Client: The target is a DUF3572 domain-containing protein from Hyphomicrobiales.

Target sequence: MIRDREPPMSLEGAEQLAIKALAFLASEPEELGRFLALAGIGPETLRTAAADPGFLAAVLEYFLENEPLLLVLAARDNIRPTMFAAARFLLDREMSDGDHSA

Starting nanobody, numbered sequentially along the chain: QVQLVESGGGVVQPGRSLRLSCAASGFTISLYDMGWYRQAPGKQRELVASIKFLTGGTYYADSVKGRFTISRDNSKNTMYLQMNSLKPEDTAVYYCAKRGFRGLRYARDVWGQGTQVTVSS

Computed backbone of the complex, before any changes:
């Protein structure tokens, strides 16, 4: 699937998309609240969790699990919806150590 | 620094139960896929159970389905494996693992030291 055509997105591009997605969440208090609740993050732990290396990846996964929200952001910013999956996939490839069974 | 510490292993008779704990520090457990793996002597390490980040969706290997339950307590940053109806085949070193949430170049899988579970017949 990822081999049919190479996306132009780099790892840096994937991180930039995640930051854009985070900025969108931050501008949508209801959705931000839902994300934080799912992640078990309260107001007092937010700064620590946001510094966690996995935070941006978790934001991307939230959009991938919530397609209506993904489509809103994609339409607003003229982003192909497939770029969200590509970004997540690039981030997965960077961390892959060959343990793929799960 | 990221660390996982397993506890709760031991020697038990078949049919008994054990509860394994995996205390995490240095990261927020709910942001990552977490799993329990086991390795018996002379065998490859295998996934036993996992819990998906955010949603908490669970997976179980066929050999333990219905007998083992994975859970997490986000307020204690701790994951558990409840192992019921233990069989001699469950004898192994059990490891908890943080699966690097694929998306950050410095995030890596982290493994605990392992805890021995022995089910003697």
């Amino acid at each position: 699937m990822i081999r049919d055509r190479e996306p132009p997105m780099s790892l840096e591009g994937a991180e930039q998309l995640a930051i854009k997605a985070l900025a969108f969440l931050a501008s949508e208090p209801e959705e931000l609240g839902r994300f934080l609740a799912l992640a078990g993050i309260g107001p007092e732990t937010l700064r620590t969790a946001a510094a966690d290396p996995g935070f941006l990846a978790a934001v991307l996964e939230y959009f991938l699990e919530n397609e209506p929200l993904l489509l809103v952001l994609a339409a607003r910013d003229n982003i192909r919806p497939t770029m969200f999956a590509a970004a997540r996939f690039l981030l997965d490839r960077e961390m892959s150590d060959g343990d793929h069974s799960a | 620094q990221v660390q996982l510490v397993e506890s709760g292993g031991g020697v038990v008779q078949p049919g008994r139960s054990l509860r394994l704990s995996c205390a995490a520090s240095g990261f927020t457990i709910s942001l990552y896929d977490m799993g329990w793996y086991r390795q018996a002597p002379g065998k490859q390490r295998e996934l036993v159970a996992s819990i998906k980040f955010l949603t908490g969706g669970t997976y179980y290997a066929d050999s333990v389905k219905g007998r083992f339950t994975i859970s997490r307590d986000n307020s204690k940053n701790t994951m558990y494996l409840q192992m019921n109806s233990l069989k001699p085949e469950d004898t192994a070193v059990y490891y908890c693992a943080k699966r690097g949430f694929r998306g950050l170049r410095y995030a890596r899988d982290v493994w605990g030291q392992g805890t021995q579970v022995t089910v003697s017949s």

Consultant: All the structures and binding effects discussed here are predicted by computation, and none is measured.

Client: What does Y106→D in the binder's CDR3 do?

Consultant: Computed binding goes up, and the change is kept. The starting design has no reliable placement on the target, whereas this variant has one. The aspartate makes no lasting contact, so the contacts don't explain the gain.

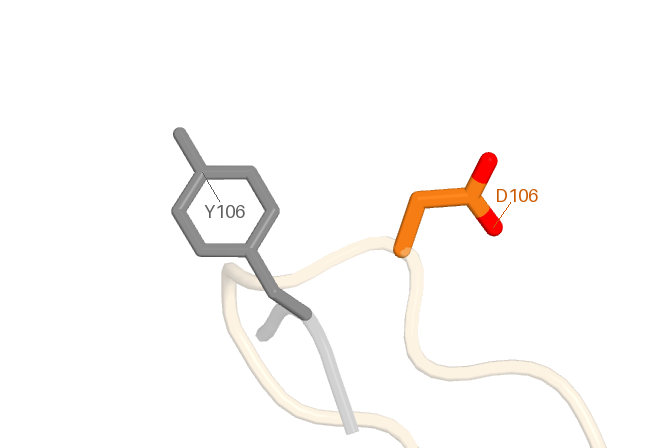
Y106→D, with the old side chain gray and the new one orange; target residues, blue in these close-ups, are too distant to appear here. Throughout, dashed lines are the polar contacts of just the one model drawn; the discussion ignores those that don't recur across predictions.

Client: And S30→E in CDR1?

Consultant: It sends computed binding down sharply. Serine lies against target A39 and hydrogen-bonds to its backbone, but with glutamate the binder has no dependable pose. A longer, charged side chain probably fits poorly so close to the target's backbone. Serine stays.

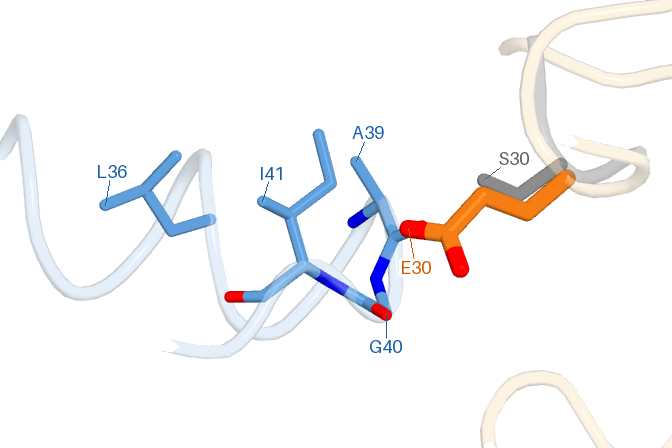
S30→E, laid onto the earlier pose, near target L36, A39, G40 and I41.

Client: How about L104→Y in CDR3?

Consultant: Computed binding holds about level, so leucine stays. Leucine touches target L11 and E15, while tyrosine finds no steady partner. The pose shifts: binder Y32, F53 and L54 lose contacts with target G54, A57 and A58, while binder K52 gains a salt bridge to target E65 and binder F101 meets target R88. These may offset each other.

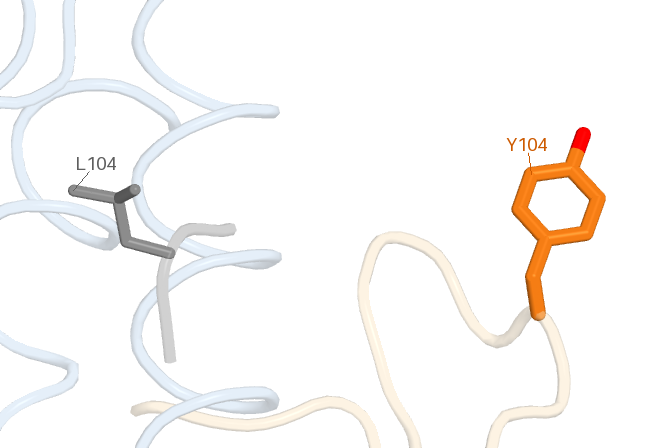
L104→Y, with the old binder laid onto the new pose and no target residue near enough to draw.

Client: What happens with L31→D in CDR1?

Consultant: Computed binding goes far down, and the change is dropped. Leucine nestles against target D52, G54 and F55; with aspartate, no convincing pose emerges. The likely costs are lost hydrophobic packing and a negative charge beside the target's D52.

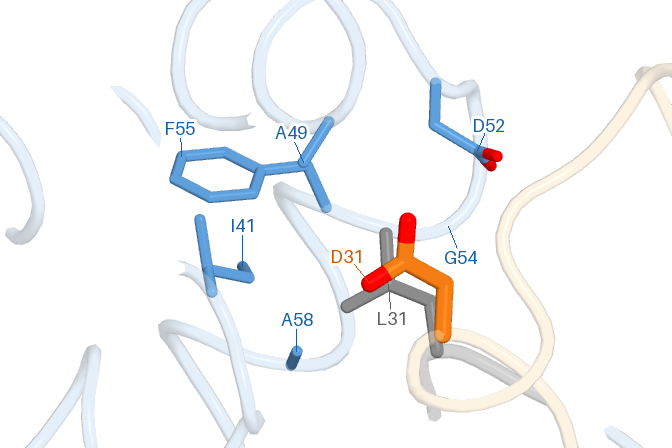
L31→D, laid onto the earlier pose, near target D52, G54 and F55.

Client: What about F101→K in CDR3?

Consultant: Computed binding goes up, making this the best design so far. Phenylalanine touches target G54, A57, L91 and R93. Lysine keeps only G54 of these but forms a salt bridge with target D92, which binder F53 now also touches. The charge pairing plausibly helps in this setting.

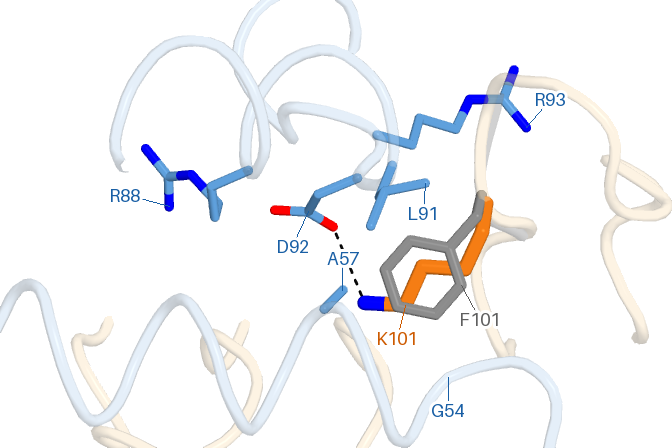
F101→K among target G54, A57, L91, D92 and R93.

Client: And D33→K + R102→N, in CDR1 and CDR3?

Consultant: Together they take computed binding down, so the pair is set aside. Binder D33 touches target M95 and sits near the like-charged target D92, while binder R102 rests against target R93. Removing like charges sounds helpful, but neither replacement holds a contact, the pose moves, and binder K101 loses its salt bridge.

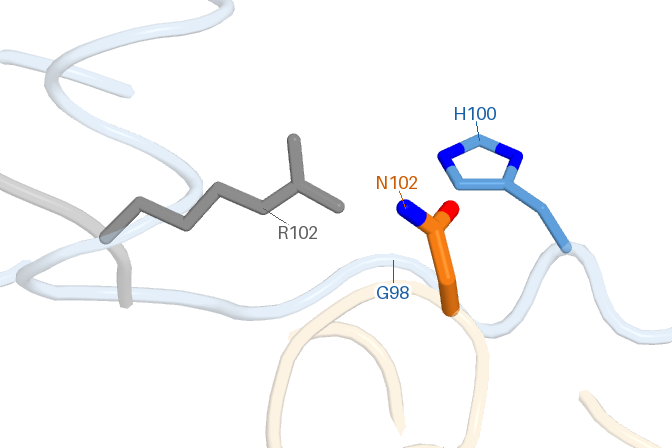
R102→N, with the old binder laid onto the new pose, near target G98 and H100.

Client: What does R102→N do alone?

Consultant: Computed binding is essentially unchanged, so arginine stays. Asparagine still touches target R93, without the like-charge pairing. This suggests that the previous loss comes from D33→K, alone or through the combination.

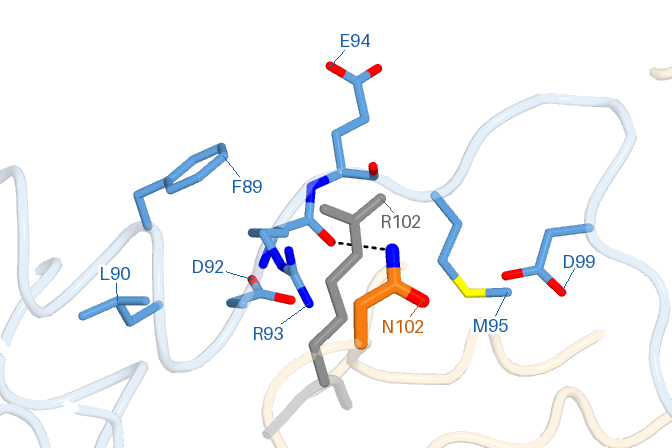
R102→N near target L90, D92, R93 and E94.

Client: How does T55→K in CDR2 fare?

Consultant: Computed binding goes down, and threonine is retained. Threonine lies against target E61 and E65. Lysine makes a salt bridge with E65 but gives up E61, and binder D33 loses target M95. The new charge pair apparently doesn't repay the lost packing.

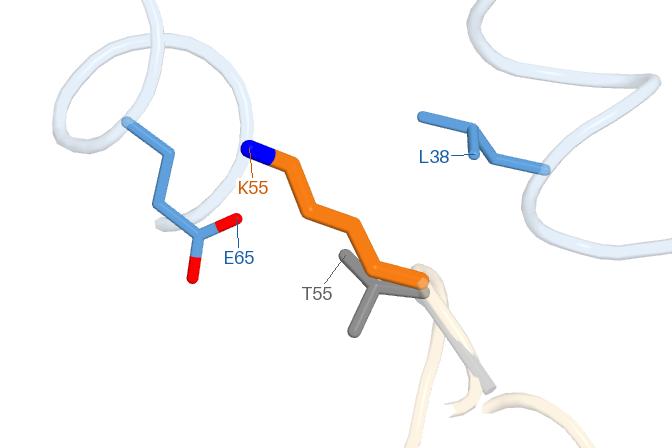
T55→K, with the old binder laid onto the new pose, beside target L38 and E65.

Client: What about L31→A in CDR1?

Consultant: Computed binding goes down steeply, so leucine stays. Alanine leaves the binder without a reliable pose, just as aspartate does. Since alanine is uncharged, repulsion cannot explain both results. Leucine's hydrophobic bulk against target D52, G54 and F55 seems to be what matters.

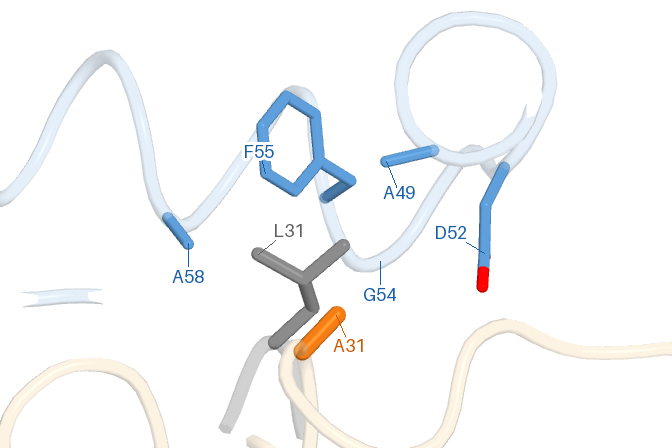
L31→A beside target D52, G54 and F55.

Client: And L54→Q in CDR2?

Consultant: That brings computed binding down and is not kept. Leucine fills a largely hydrophobic patch formed by target F35, L38, A39, A58, E61 and Y62. Glutamine reaches only target Y62 and E65, and the binder shifts, gaining some contacts but parting its L31 from target G54. A polar amide probably suits this patch less well.

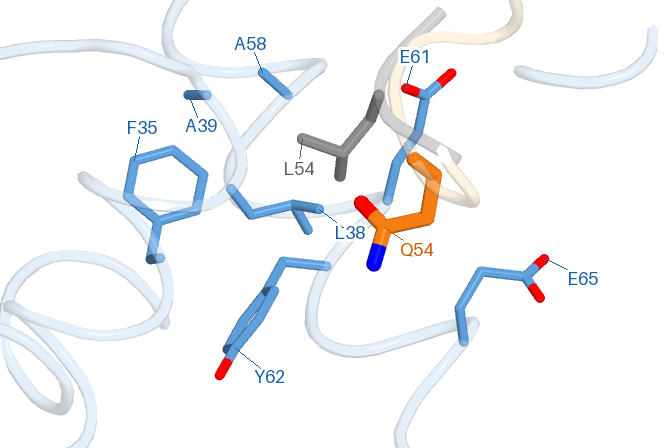
L54→Q among target F35, L38, A39, A58, E61, Y62 and E65.

Client: What comes of K101→R in CDR3?

Consultant: Computed binding goes down, so lysine remains. Arginine preserves the salt bridge to target D92 but loses the packing against target G54, and binder D33 and R99 both lose target M95. Charge alone appears insufficient here.

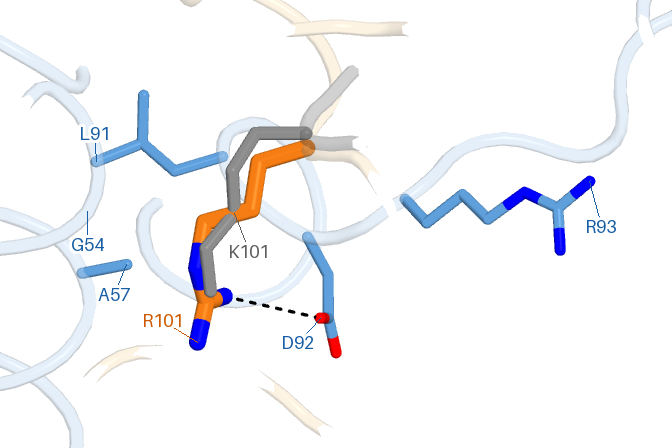
K101→R near target G54, A57 and D92.

Client: And D33→Y + R105→Q, in CDR1 and CDR3?

Consultant: With this pair computed binding goes down, and neither is adopted. Binder D33 and R105 touch target M95 and P53 respectively, while their replacements hold nothing steadily. In the shifted pose, binder R108 gains a hydrogen bond to the backbone of target R93, but binder K101 loses its salt bridge. The two changes' effects can't be separated.

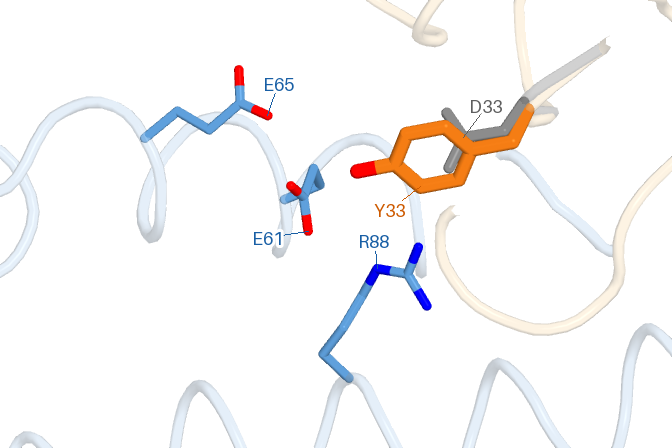
D33→Y, with the old binder laid onto the new pose, near target E61, E65 and R88.

Client: What does Y59→K in CDR2 do?

Consultant: Computed binding goes up, and the change joins Y106→D and F101→K. Tyrosine only grazes target H100, and lysine has no regular partner, so the benefit may be indirect. Binder Y37 and S50 now meet target M95 as binder D33 leaves it, and binder L47 reaches target S96.

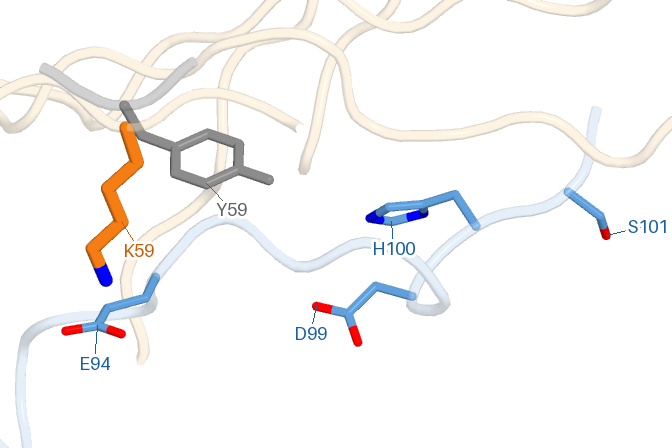
Y59→K near target E94, D99, H100 and S101.

Client: How about K101→F + R102→N in CDR3?

Consultant: Computed binding goes up, and both enter the best design so far. Phenylalanine gives up lysine's salt bridge to target D92, keeps target G54 and A57, and adds target L91. Asparagine retains arginine's backbone-to-backbone hydrogen bond with L91 and adds a hydrogen bond to the backbone of target L90. Binder L104 also gains target L56 and L91.

Earlier variants favor lysine at binder position 101 and show no gain from R102→N alone. The neighbours may therefore work together, or depend on Y59→K, and neither earns the credit alone.

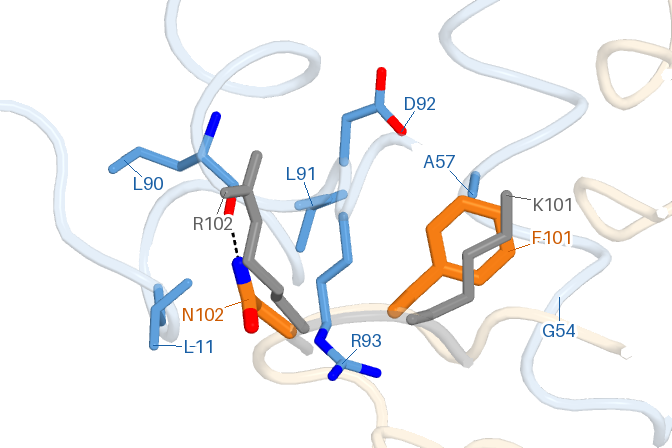
K101→F + R102→N among target G54, A57, L90, L91, D92 and R93.

Client: What happens with A97→T + D106→V in CDR3?

Consultant: Computed binding goes down a long way, and both are discarded. Alanine just brushes target M95, and threonine has no stable contact. Valine keeps aspartate's contact with target P53 and removes a like charge near target D52. Elsewhere, binder N74 loses target G40 and binder F101 loses target L91, but these differences hardly explain so large a drop.

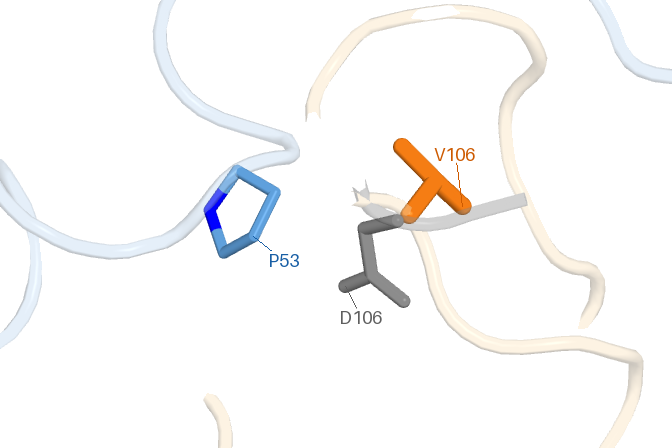
D106→V beside target P53.

Client: And F53→I in CDR2?

Consultant: This takes computed binding up and is carried forward. Isoleucine keeps phenylalanine's contacts with target A57, A58 and E61, letting go of R88. Binder K52 gains a salt bridge to target E61, and binder N102 and D109 reach target L11 and M95, though a few other contacts disappear. The smaller hydrophobic side chain may let the loop settle better against the helix.

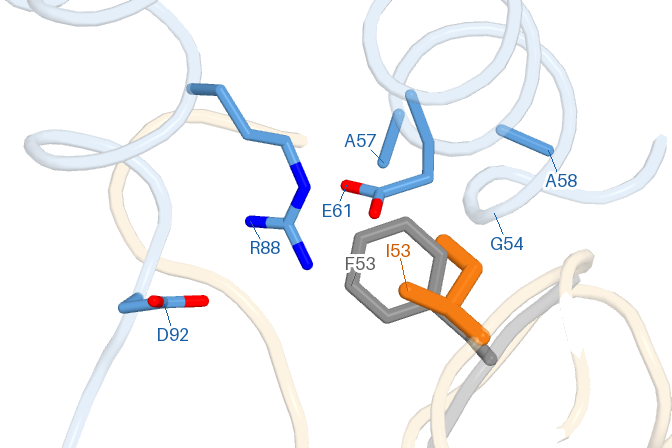
F53→I beside target A57, A58, E61 and R88.

Client: What about N102→G in CDR3?

Consultant: Computed binding goes down, so asparagine stays. Glycine keeps the backbone hydrogen bond with target L91, but loses the packing against target L11 and L91 and the hydrogen bonds to the backbone of target L90 and D92. Binder R99 also lets go of target R93. Glycine's flexibility may add to the cost.

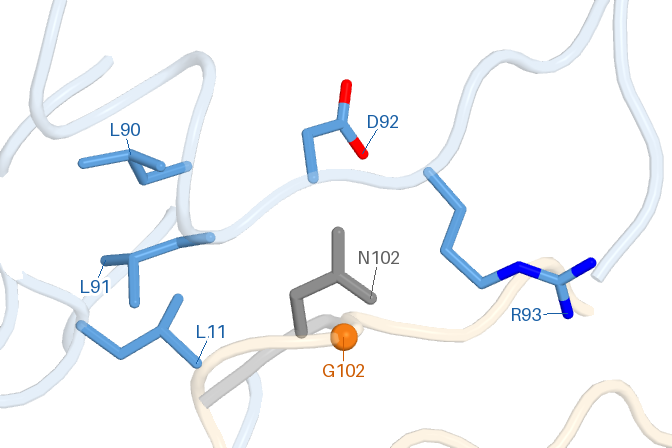
N102→G near target L11, L90, L91, D92 and R93.

Client: And R105→T + D109→S in CDR3?

Consultant: Computed binding goes down heavily, and neither is kept. Binder R105 only skims target P53, whereas binder D109 forms a salt bridge with target R93, touches target M95 and hydrogen-bonds to target S96. Neither replacement keeps a contact. Binder F101 and N102 also lose packing with target L91, and binder W111 with target M95. Losing the aspartate looks the likelier cause, but no variant isolates it.

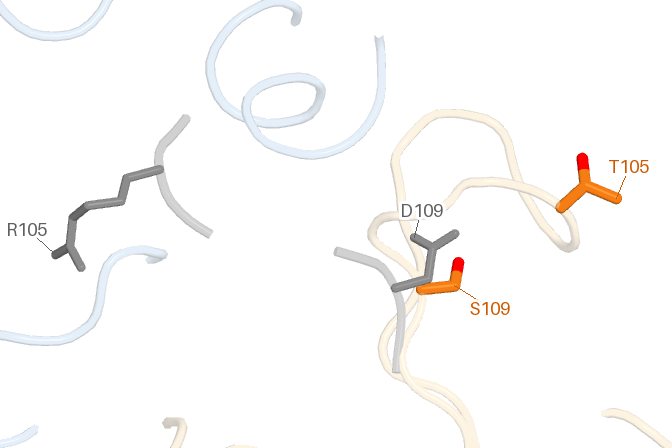
R105→T + D109→S, with the old binder laid onto the new pose and no target residue near enough to draw.

Client: Which design comes out best overall?

Consultant: The one carrying F53→I + Y59→K + R102→N + Y106→D, with binder position 101 back at phenylalanine. Its computed binding is far above the start's, and its interface is confidently predicted.

Its sequence: QVQLVESGGGVVQPGRSLRLSCAASGFTISLYDMGWYRQAPGKQRELVASIKILTGGTKYADSVKGRFTISRDNSKNTMYLQMNSLKPEDTAVYYCAKRGFNGLRDARDVWGQGTQVTVSS

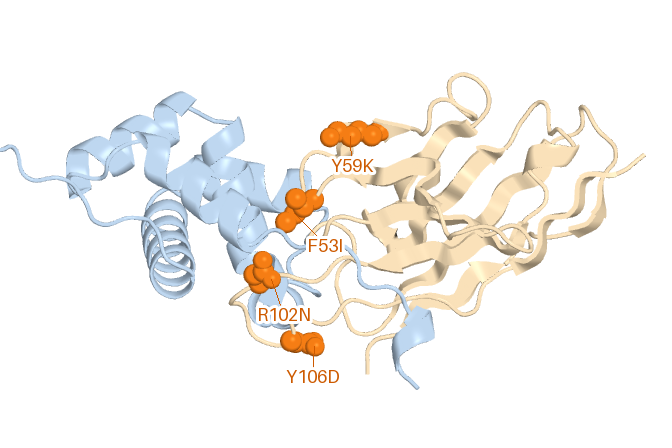
The whole final complex, with the target pale blue, the binder pale orange and side chains that differ from the start as orange spheres.

Client: So what does this target want from a binder?

Consultant: The predictions favor hydrophobic side chains against its helices. In CDR1, that means leucine at 31 on target D52, G54 and F55, beside a small serine at 30 that bonds to the backbone of target A39. In CDR2, they favor isoleucine at 53, leucine at 54 in the patch around target F35, L38 and Y62, and threonine over lysine at 55.

Along target L90 to S96, they favor a mix of packing and polar bonds: binder F101 paired with N102, and probably the acidic D109. Binder K59 and D106 also help computed binding, though direct contacts don't show why.

The predictions argue against shrinking binder L31, putting acids at binder positions 30 or 31, making 54 polar or cutting 102 back to glycine. Both variants that replace binder D33 also lose computed binding, though each carries a second change. Adding a salt bridge or removing a like charge is no sure predicted gain when the surrounding packing is lost.